A tryptophan is the only aromatic residue at this site on the YlxR domain-containing protein of Rhodothermus marinus. It lies in a helical stretch where alanines alternate with charged side chains, next to a strand and a loop. The binder is a nanobody, and both chains are numbered sequentially as shown, not by an antibody scheme. Every structure and binding effect here comes from computation, and none has been measured.

Target sequence: MSKKHVPIRSCVVCRTRRPKHELVRIVRRPDGRVELDPEQKKPGRGAYLCPQPSCWKLKAVIPRLQRALRTELDAEARAALAAWTERMQRATPADAGT

Starting nanobody: QVQLVESGGRLVQTGGSLRLSCAASGDTSSITIMGWFRQAPGKEREFVAAILWSLDDTYYADSVAGRFTISRDNAKNTVALQMNSLKPEDTAIYYCAAGDVNSGKGIFAYWGQGTQVTVSS

Predicted structure:
Amino acid sequence: MSKKHVPIRSCVVCRTRRPKHELVRIVRRPDGRVELDPEQKKPGRGAYLCPQPSCWKLKAVIPRLQRALRTELDAEARAALAAWTERMQRATPADAGT
Amino acid sequence: QVQLVESGGRLVQTGGSLRLSCAASGDTSSITIMGWFRQAPGKEREFVAAILWSLDDTYYADSVAGRFTISRDNAKNTVALQMNSLKPEDTAIYYCAAGDVNSGKGIFAYWGQGTQVTVSS
């Protein structure tokens, strides 16, 4: 029998270590552009964030990503992160359940 | 589903001004961002400007910063792009786009049909 190795990554904000598939990936592509990679299939240098509101405060996210990806984020990337950050901060009303 | 309808594209002279408008309809409660992209003949579609739906944060490509202004009217679910000091290089089809970050395909899930802007020298 063989043991499976699960790739582990640290969130750039809270530094918690989690299985890679539990994190949101941000990628710096080979051409230098930075974008969200929720399917984790794009080539390039990756940085990772927990999918929880406390890790998605834009003031903390941007400098941590710029450091991890070794590049400044352009306007499109900042817009995308801001939209994702706002989505993460909005609580879903559906937790009132059934 | 969200429907986007652009208006305002036309022929203008170099140095002129033009205002594009985009109205969103349908289930707009999931929209977190709206913006504009453009595609010139033989080039890839490129980012122009975006604005967050619930905040006044705006983002501009370097090539248009200082000349273009994006704005929104939340009461009417519209965004506008004011384009000043137009150059022949601004000639393109301009697309309105809206984002629902849960689309899985990227931020901008919804797209309009495009409106042609032509800047003559």

In the starting model, the nanobody's framework residues Phe37 and Phe47 meet the target's helix around Glu76. Ile33, Leu52 and Tyr59 cover target alanines, Ser54 hydrogen-bonds to Glu86, and CDR3 reaches Trp84, Arg87 and Leu36. All mutations are in the nanobody. Each mutant is made from and compared with the baseline, the best design so far.

I107L changes a CDR3 isoleucine that rests against the target's Leu36 and Ala80. It is predicted to be harmful. Leucine keeps only the Ala80 contact. The two side chains are the same size, so shape probably matters, with branching next to the backbone suiting this spot better.

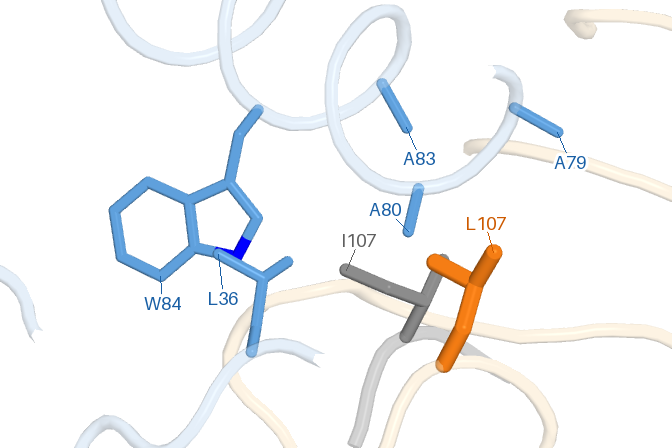
I107L near target Leu36, Ala80 and Trp84, with the old side chain gray, the new one orange and target residues blue. The close-ups each come from a single predicted structure, whose polar contacts are dashed; only those that persist from model to model count as bonds in the text.

L55F+G104T alters a CDR2 leucine that grazes the target's Glu86 and a CDR3 glycine at the edge of its Pro38 and Glu39. The pair is predicted to be harmless, with no real gain. Phe55 lies against Glu86, and Thr104 stays peripheral. The binder's Val101 gains a backbone hydrogen bond to Arg87 but leaves Ala83, so the changes may cancel.

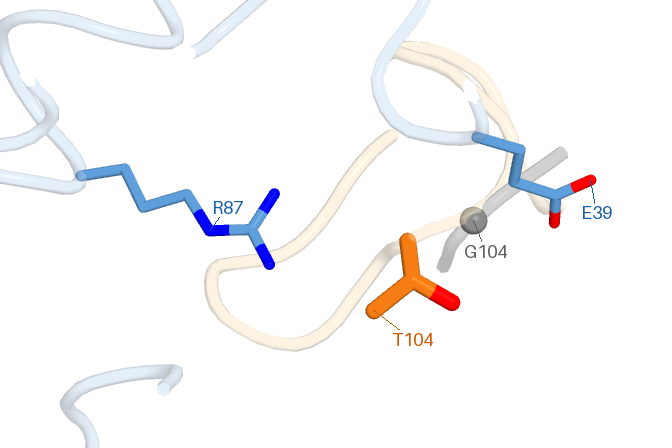
G104T beside target Glu39 and Arg87.

G106S+I107V replaces a CDR3 glycine with no stable target contact and the isoleucine lying on Leu36 and Ala80. This mutant is predicted to be helpful and becomes the baseline. Ser106 makes a backbone hydrogen bond to the target's Arg87, while Val107 holds Ala80 alone. Elsewhere, binder Thr32 reaches Glu86, Phe47 reaches Ala79, and Val101 trades Ala83 for Arg90. A smaller residue that still branches next to the backbone may let the loop settle differently, though neither mutation is tested alone.

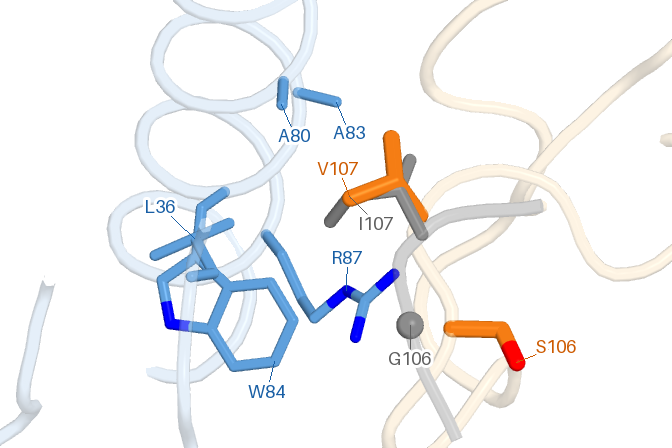
G106S+I107V with target Leu36, Ala80, Trp84 and Arg87.

Y59E swaps out the CDR2 tyrosine that covers the target's Arg78, Ala79 and Ala82. The change is predicted to be very harmful, and no reliable binding pose emerges. Glutamate might in principle pair with Arg78, but it probably cannot replace a flat ring lying over alanine methyl groups.

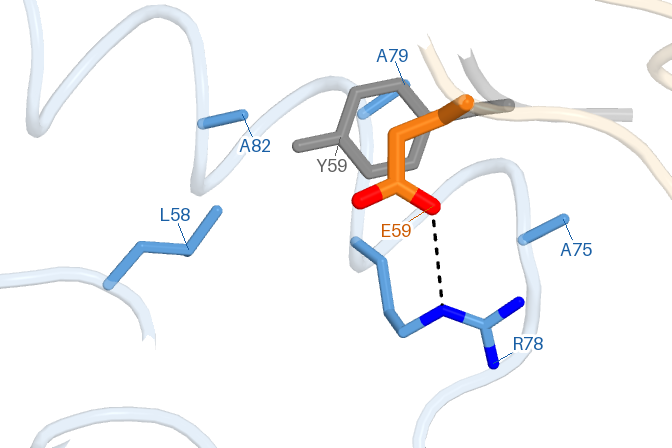
Y59E near target Arg78, Ala79 and Ala82.

In S29D+L52Y, the CDR1 serine only brushes the target's Arg90, and the CDR2 leucine sits on Ala82. Together the mutations are predicted to be very harmful. The complex cannot be modelled with confidence. A tyrosine may be too bulky so close to the helix, although the aspartate could also contribute.

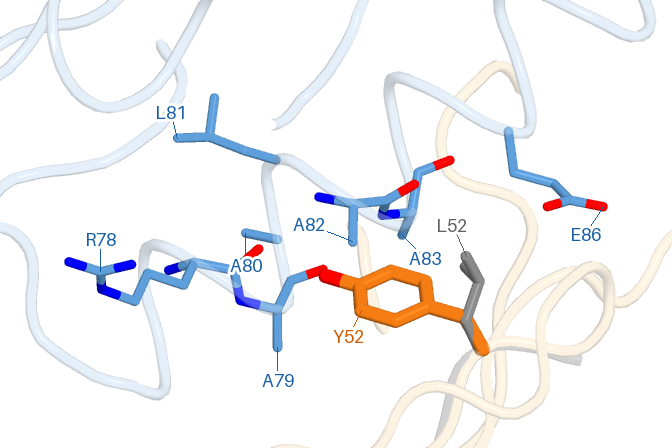
L52Y overlaid on the baseline pose, near target Ala82, Ala83 and Glu86.

L52F+S103L changes the same leucine on Ala82, along with a CDR3 serine in light contact with Arg87. This combination is predicted to be very harmful too, leaving the nanobody without a convincing placement. A second failure involving a ring at 52 suggests crowding, but the loss of a polar side chain near Arg87 is another possible cause.

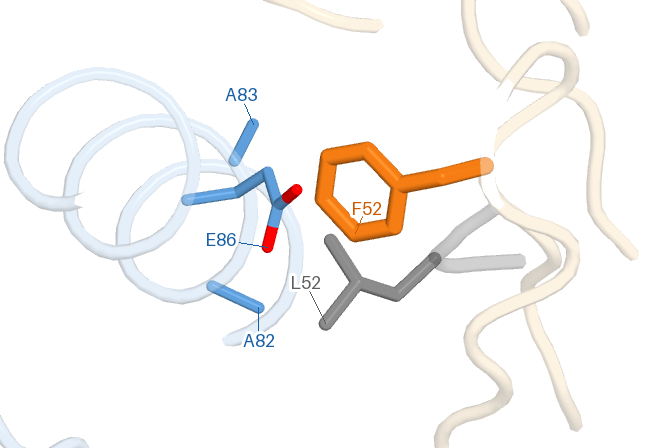
L52F beside target Ala82, Ala83 and Glu86.

A50G+V107W takes a CDR2 alanine that skims the target's Ala79 and the valine resting on Ala80. The result is predicted to be very harmful, with no dependable pose. Tryptophan probably needs more room than there is between the helix and Leu36, and glycine may also loosen the base of CDR2.

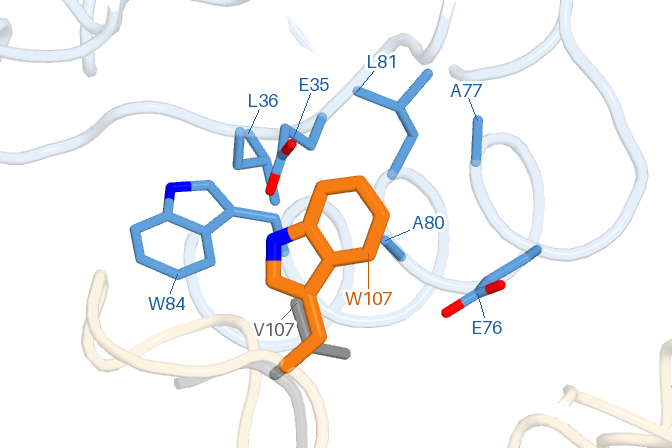
V107W overlaid on the baseline pose, among target Leu36, Ala80 and Trp84.

Y59K puts lysine in place of the ring over Arg78, Ala79 and Ala82. It is predicted to be very harmful, and the model finds no settled way to dock. Since both charges fail here as single mutations, losing the broad, uncharged surface is a likelier explanation than repulsion from Arg78 alone.

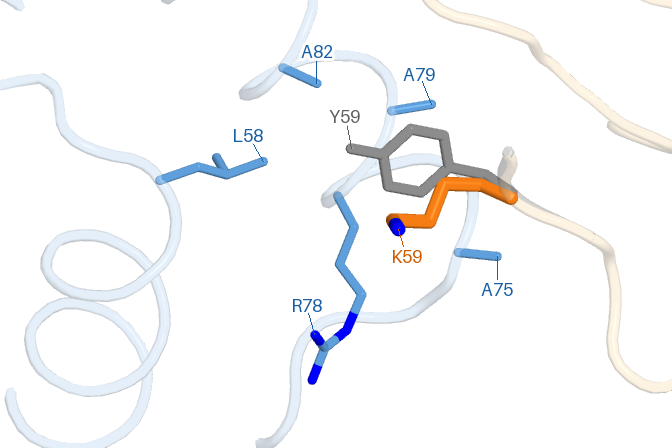
Y59K overlaid on the baseline pose, near target Arg78, Ala79 and Ala82.

Y59W+D100E enlarges that same ring and lengthens a CDR3 aspartate whose backbone hydrogen-bonds to the target's Arg87. The two are predicted to be very harmful. No trustworthy complex forms. An aromatic at 59 may not be enough if its shape differs, though glutamate could independently disturb CDR3.

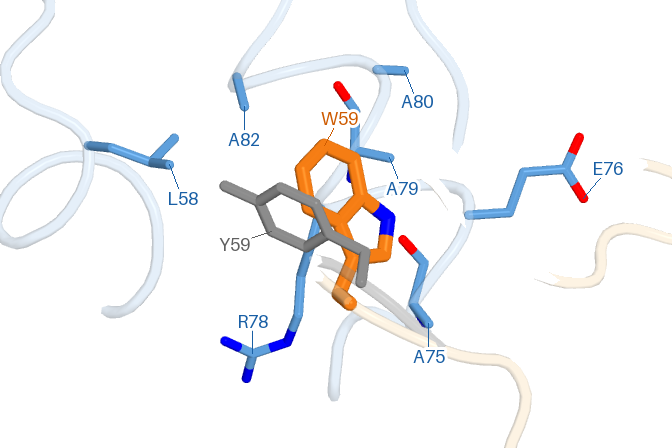
Y59W overlaid on the baseline pose, above target Arg78, Ala79 and Ala82.

S54Y replaces the CDR2 serine that hydrogen-bonds to the target's Glu86. The swap is predicted to be harmless but no improvement, so serine stays. Tyrosine lies against Glu86 and Arg90, apparently making up for the lost bond. Binder Leu55 takes over from Thr32 on Glu86, Phe47 leaves Ala79, and Val101 shifts from Arg90 to Ala83 and Trp84. This edge of the interface seems to have room to spare.

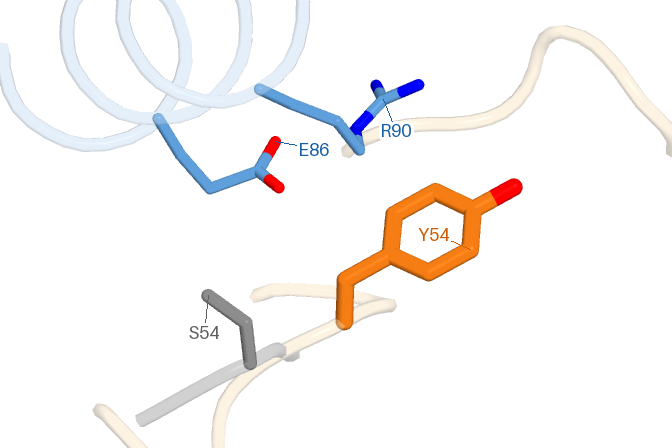
S54Y next to target Glu86 and Arg90.

G104R adds a long, charged side chain to a CDR3 glycine, whose backbone now hydrogen-bonds to the target's Arg87. The mutation is predicted to be helpful and is carried forward. Its only notable new interaction places a positive charge close to Arg87, which would normally be unfavorable. The contacts do not explain the gain.

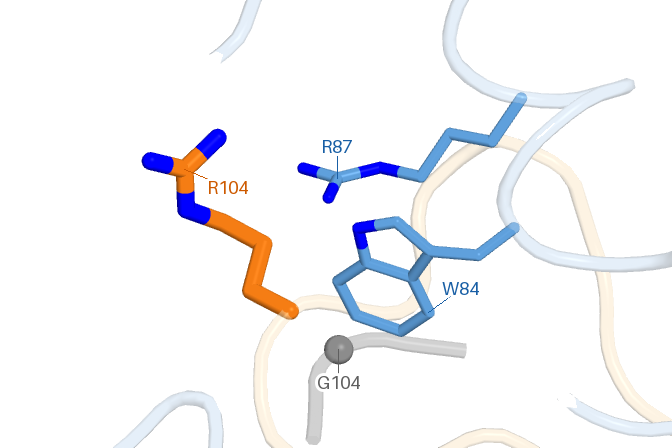
G104R near target Trp84 and Arg87.

S103N+R104K changes Ser103, now bonded through its backbone to the target's Arg87, and the arginine just introduced near that residue. Both together are predicted to be harmless, leaving the baseline as it is. Asn103 keeps the backbone bond and Lys104 keeps the nearby positive charge, so these conservative swaps seem to preserve the arrangement.

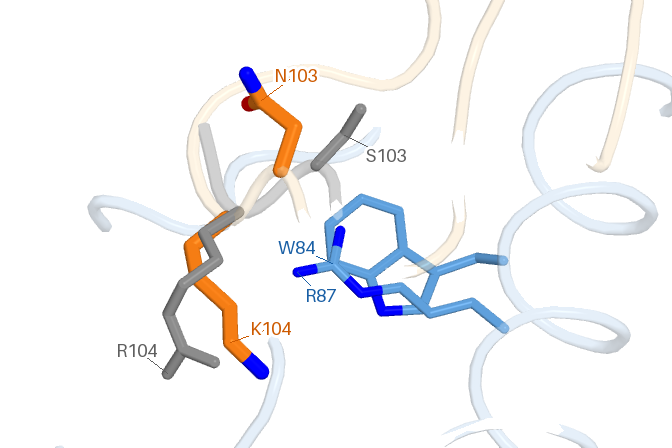
S103N+R104K with target Trp84 and Arg87.

T32N+A109D involves a CDR1 threonine resting on the target's Glu86 and a CDR3 alanine with no lasting contact. The pair is predicted to be helpful and joins the baseline. Asn32 hydrogen-bonds to Glu86, Arg87 and the backbone of Ala83, while Asp109 only just reaches Arg87. Binder Arg104 now lies along Arg87 and bonds to its backbone, Leu52 gains Glu86, and Lys105 slips off Glu39. An amide can both donate and accept hydrogen bonds, which suits this mixed-charge patch, but the aspartate may also help by offsetting positive charge.

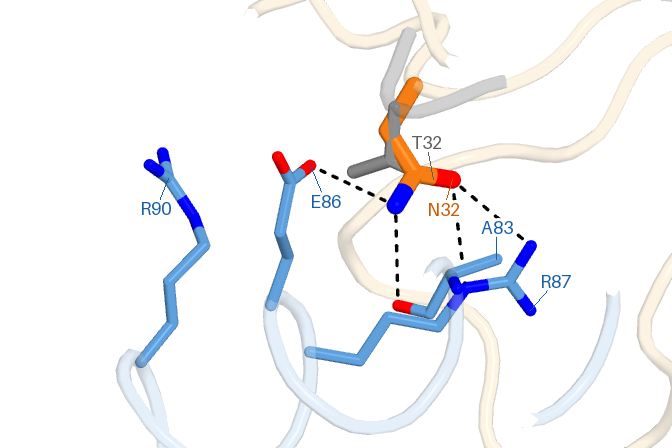
T32N among target Ala83, Glu86, Arg87 and Arg90.

L52F+V101L enlarges the leucine now lying on Ala82, Ala83 and Glu86, and the CDR3 valine against Arg87 and Arg90. This mutant is predicted to be very harmful, although it still docks. Phe52 loses Glu86, Leu101 picks it up, and binder Tyr59 regains Ala82. Such modest shifts hardly account for the drop, but it fits the earlier trouble with rings at 52.

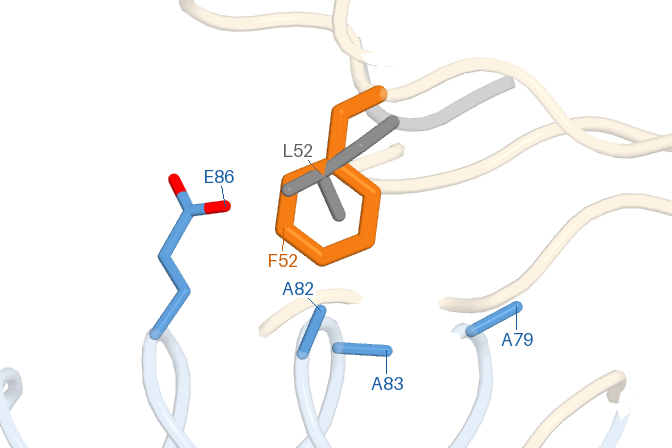
L52F beside target Ala79, Ala82, Ala83 and Glu86.

Y59L+K105A replaces the tyrosine on the target's Arg78 and Ala79, plus a CDR3 lysine that grazes Pro38, Glu39 and Trp84. The outcome is predicted to be very harmful, with no credible pose. Because the lysine touches so little, the missing ring is the likelier cause, suggesting that hydrophobicity alone is insufficient at 59.

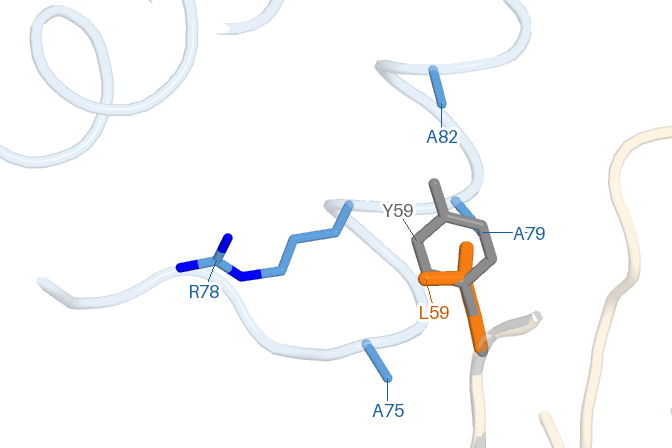
Y59L overlaid on the baseline pose, near target Arg78, Ala79 and Ala82.

L52I+Y59W changes two CDR2 residues, the leucine on Ala82, Ala83 and Glu86 and the tyrosine on Arg78 and Ala79. It is predicted to be very harmful, and the pose is again uncertain. Tryptophan at 59 has now failed with two different partners, so its larger ring probably fits this stretch of helix poorly.

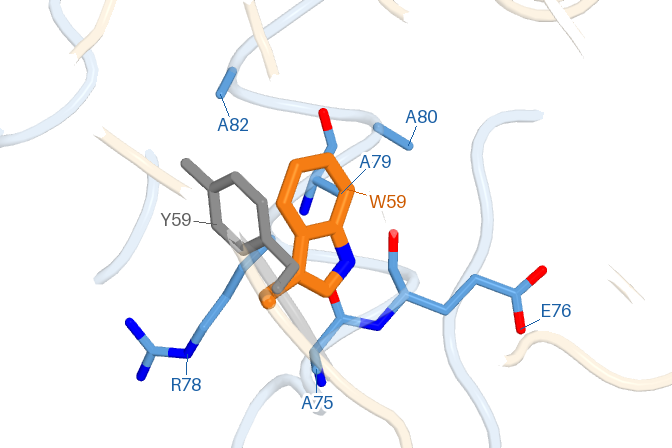
Y59W overlaid on the baseline pose, near target Arg78, Ala79 and Ala82.

N32Y+K105I replaces the asparagine bonded to Ala83, Glu86 and Arg87, and the lysine at the fringe of Pro38, Glu39 and Trp84. These mutations are predicted to be harmful. Tyr32 keeps the bond to the Ala83 backbone but loses the others, merely resting on Ala83 and Glu86, while Ile105 meets Glu39. Binder Ile33 leaves Ala79 and Ala83, and Leu52 also leaves Ala83, as if the ring were lifting its neighbors off the helix.

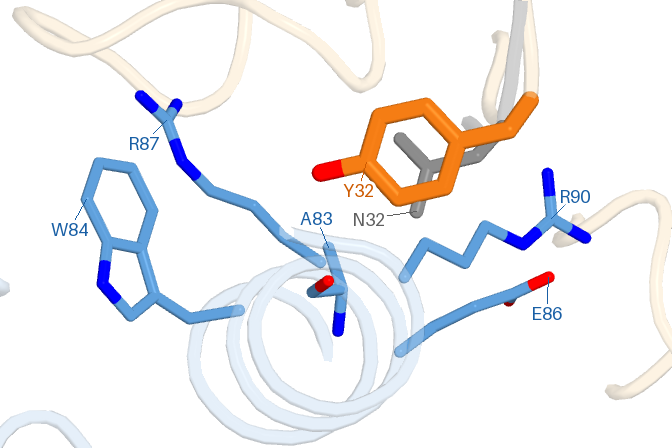
N32Y among target Ala83, Glu86 and Arg87.

L52I+S106G reshapes the leucine on Ala82, Ala83 and Glu86 and reverts the serine whose backbone bonds to Arg87. The combination is predicted to be harmless, offering no advantage, and is not kept. Ile52 holds both alanines, though not Glu86, and Gly106 makes the same backbone bond. Isoleucine thus seems tolerated, which further implicates tryptophan in L52I+Y59W, and the serine side chain appears dispensable here.

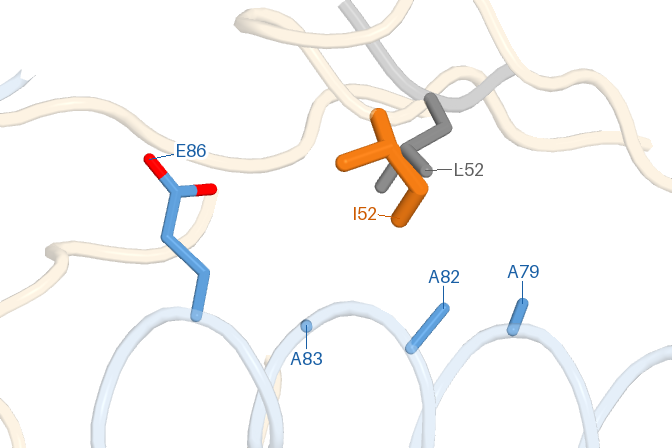
L52I beside target Ala82, Ala83 and Glu86.

K105F+V107F changes the peripheral lysine near Pro38, Glu39 and Trp84, and the valine that now sits against Leu36, Ala80 and Trp84 with its backbone bonded to Arg87. The two rings are predicted to be very harmful. Phe105 makes only glancing contacts. Phe107 keeps the packing and adds Glu35 but loses the backbone bond. Binder Asn32 and Arg104 also lose their bonds to Arg87, and Arg104 leaves Met88. The extra bulk probably displaces CDR3, giving up hydrogen bonds for packing.

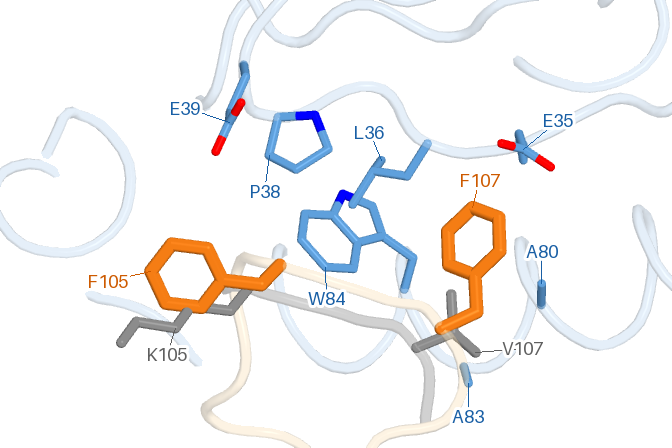
K105F+V107F near target Glu35, Leu36, Pro38, Ala80 and Trp84.

The best design overall carries T32N+G104R+G106S+I107V+A109D. It is predicted to bind far better than the starting nanobody, and its interface is modelled with confidence.

Final nanobody: QVQLVESGGRLVQTGGSLRLSCAASGDTSSINIMGWFRQAPGKEREFVAAILWSLDDTYYADSVAGRFTISRDNAKNTVALQMNSLKPEDTAIYYCAAGDVNSRKSVFDYWGQGTQVTVSS

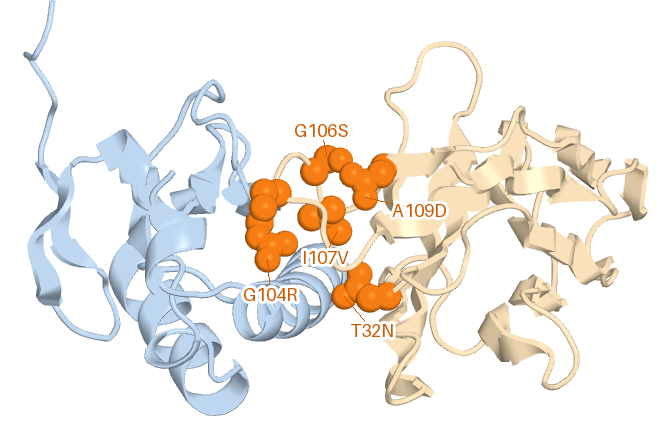
The final complex, with the target pale blue, the nanobody pale orange and side chains that differ from the start as orange spheres.

The predictions favor a close fit over the target's alanine-rich helix. Binder Phe47 covers Ala75 and Glu76, Ile33 covers Ala79 and Ala83, and Tyr59 lies on Arg78 and Ala79. That tyrosine is best left alone, since every mutant replacing it loses a reliable pose. Position 52 favors leucine or isoleucine over Ala82 and Ala83, and position 107 favors a compact, branched residue such as valine against Leu36, Ala80 and Trp84. Aromatic rings at either position appear only in much poorer mutants, though always alongside another mutation.

Around the target's Glu86 and Arg87, the predictions favor hydrogen bonds. Asn32 bridges the two, and the CDR3 backbone at 100, 106 and 107 holds Arg87, with Val101 packed alongside. Position 104 favors a long basic side chain, while 54 accepts serine or tyrosine. The main thing to avoid is bulk that adds a contact of its own while pulling these neighbors away from the helix.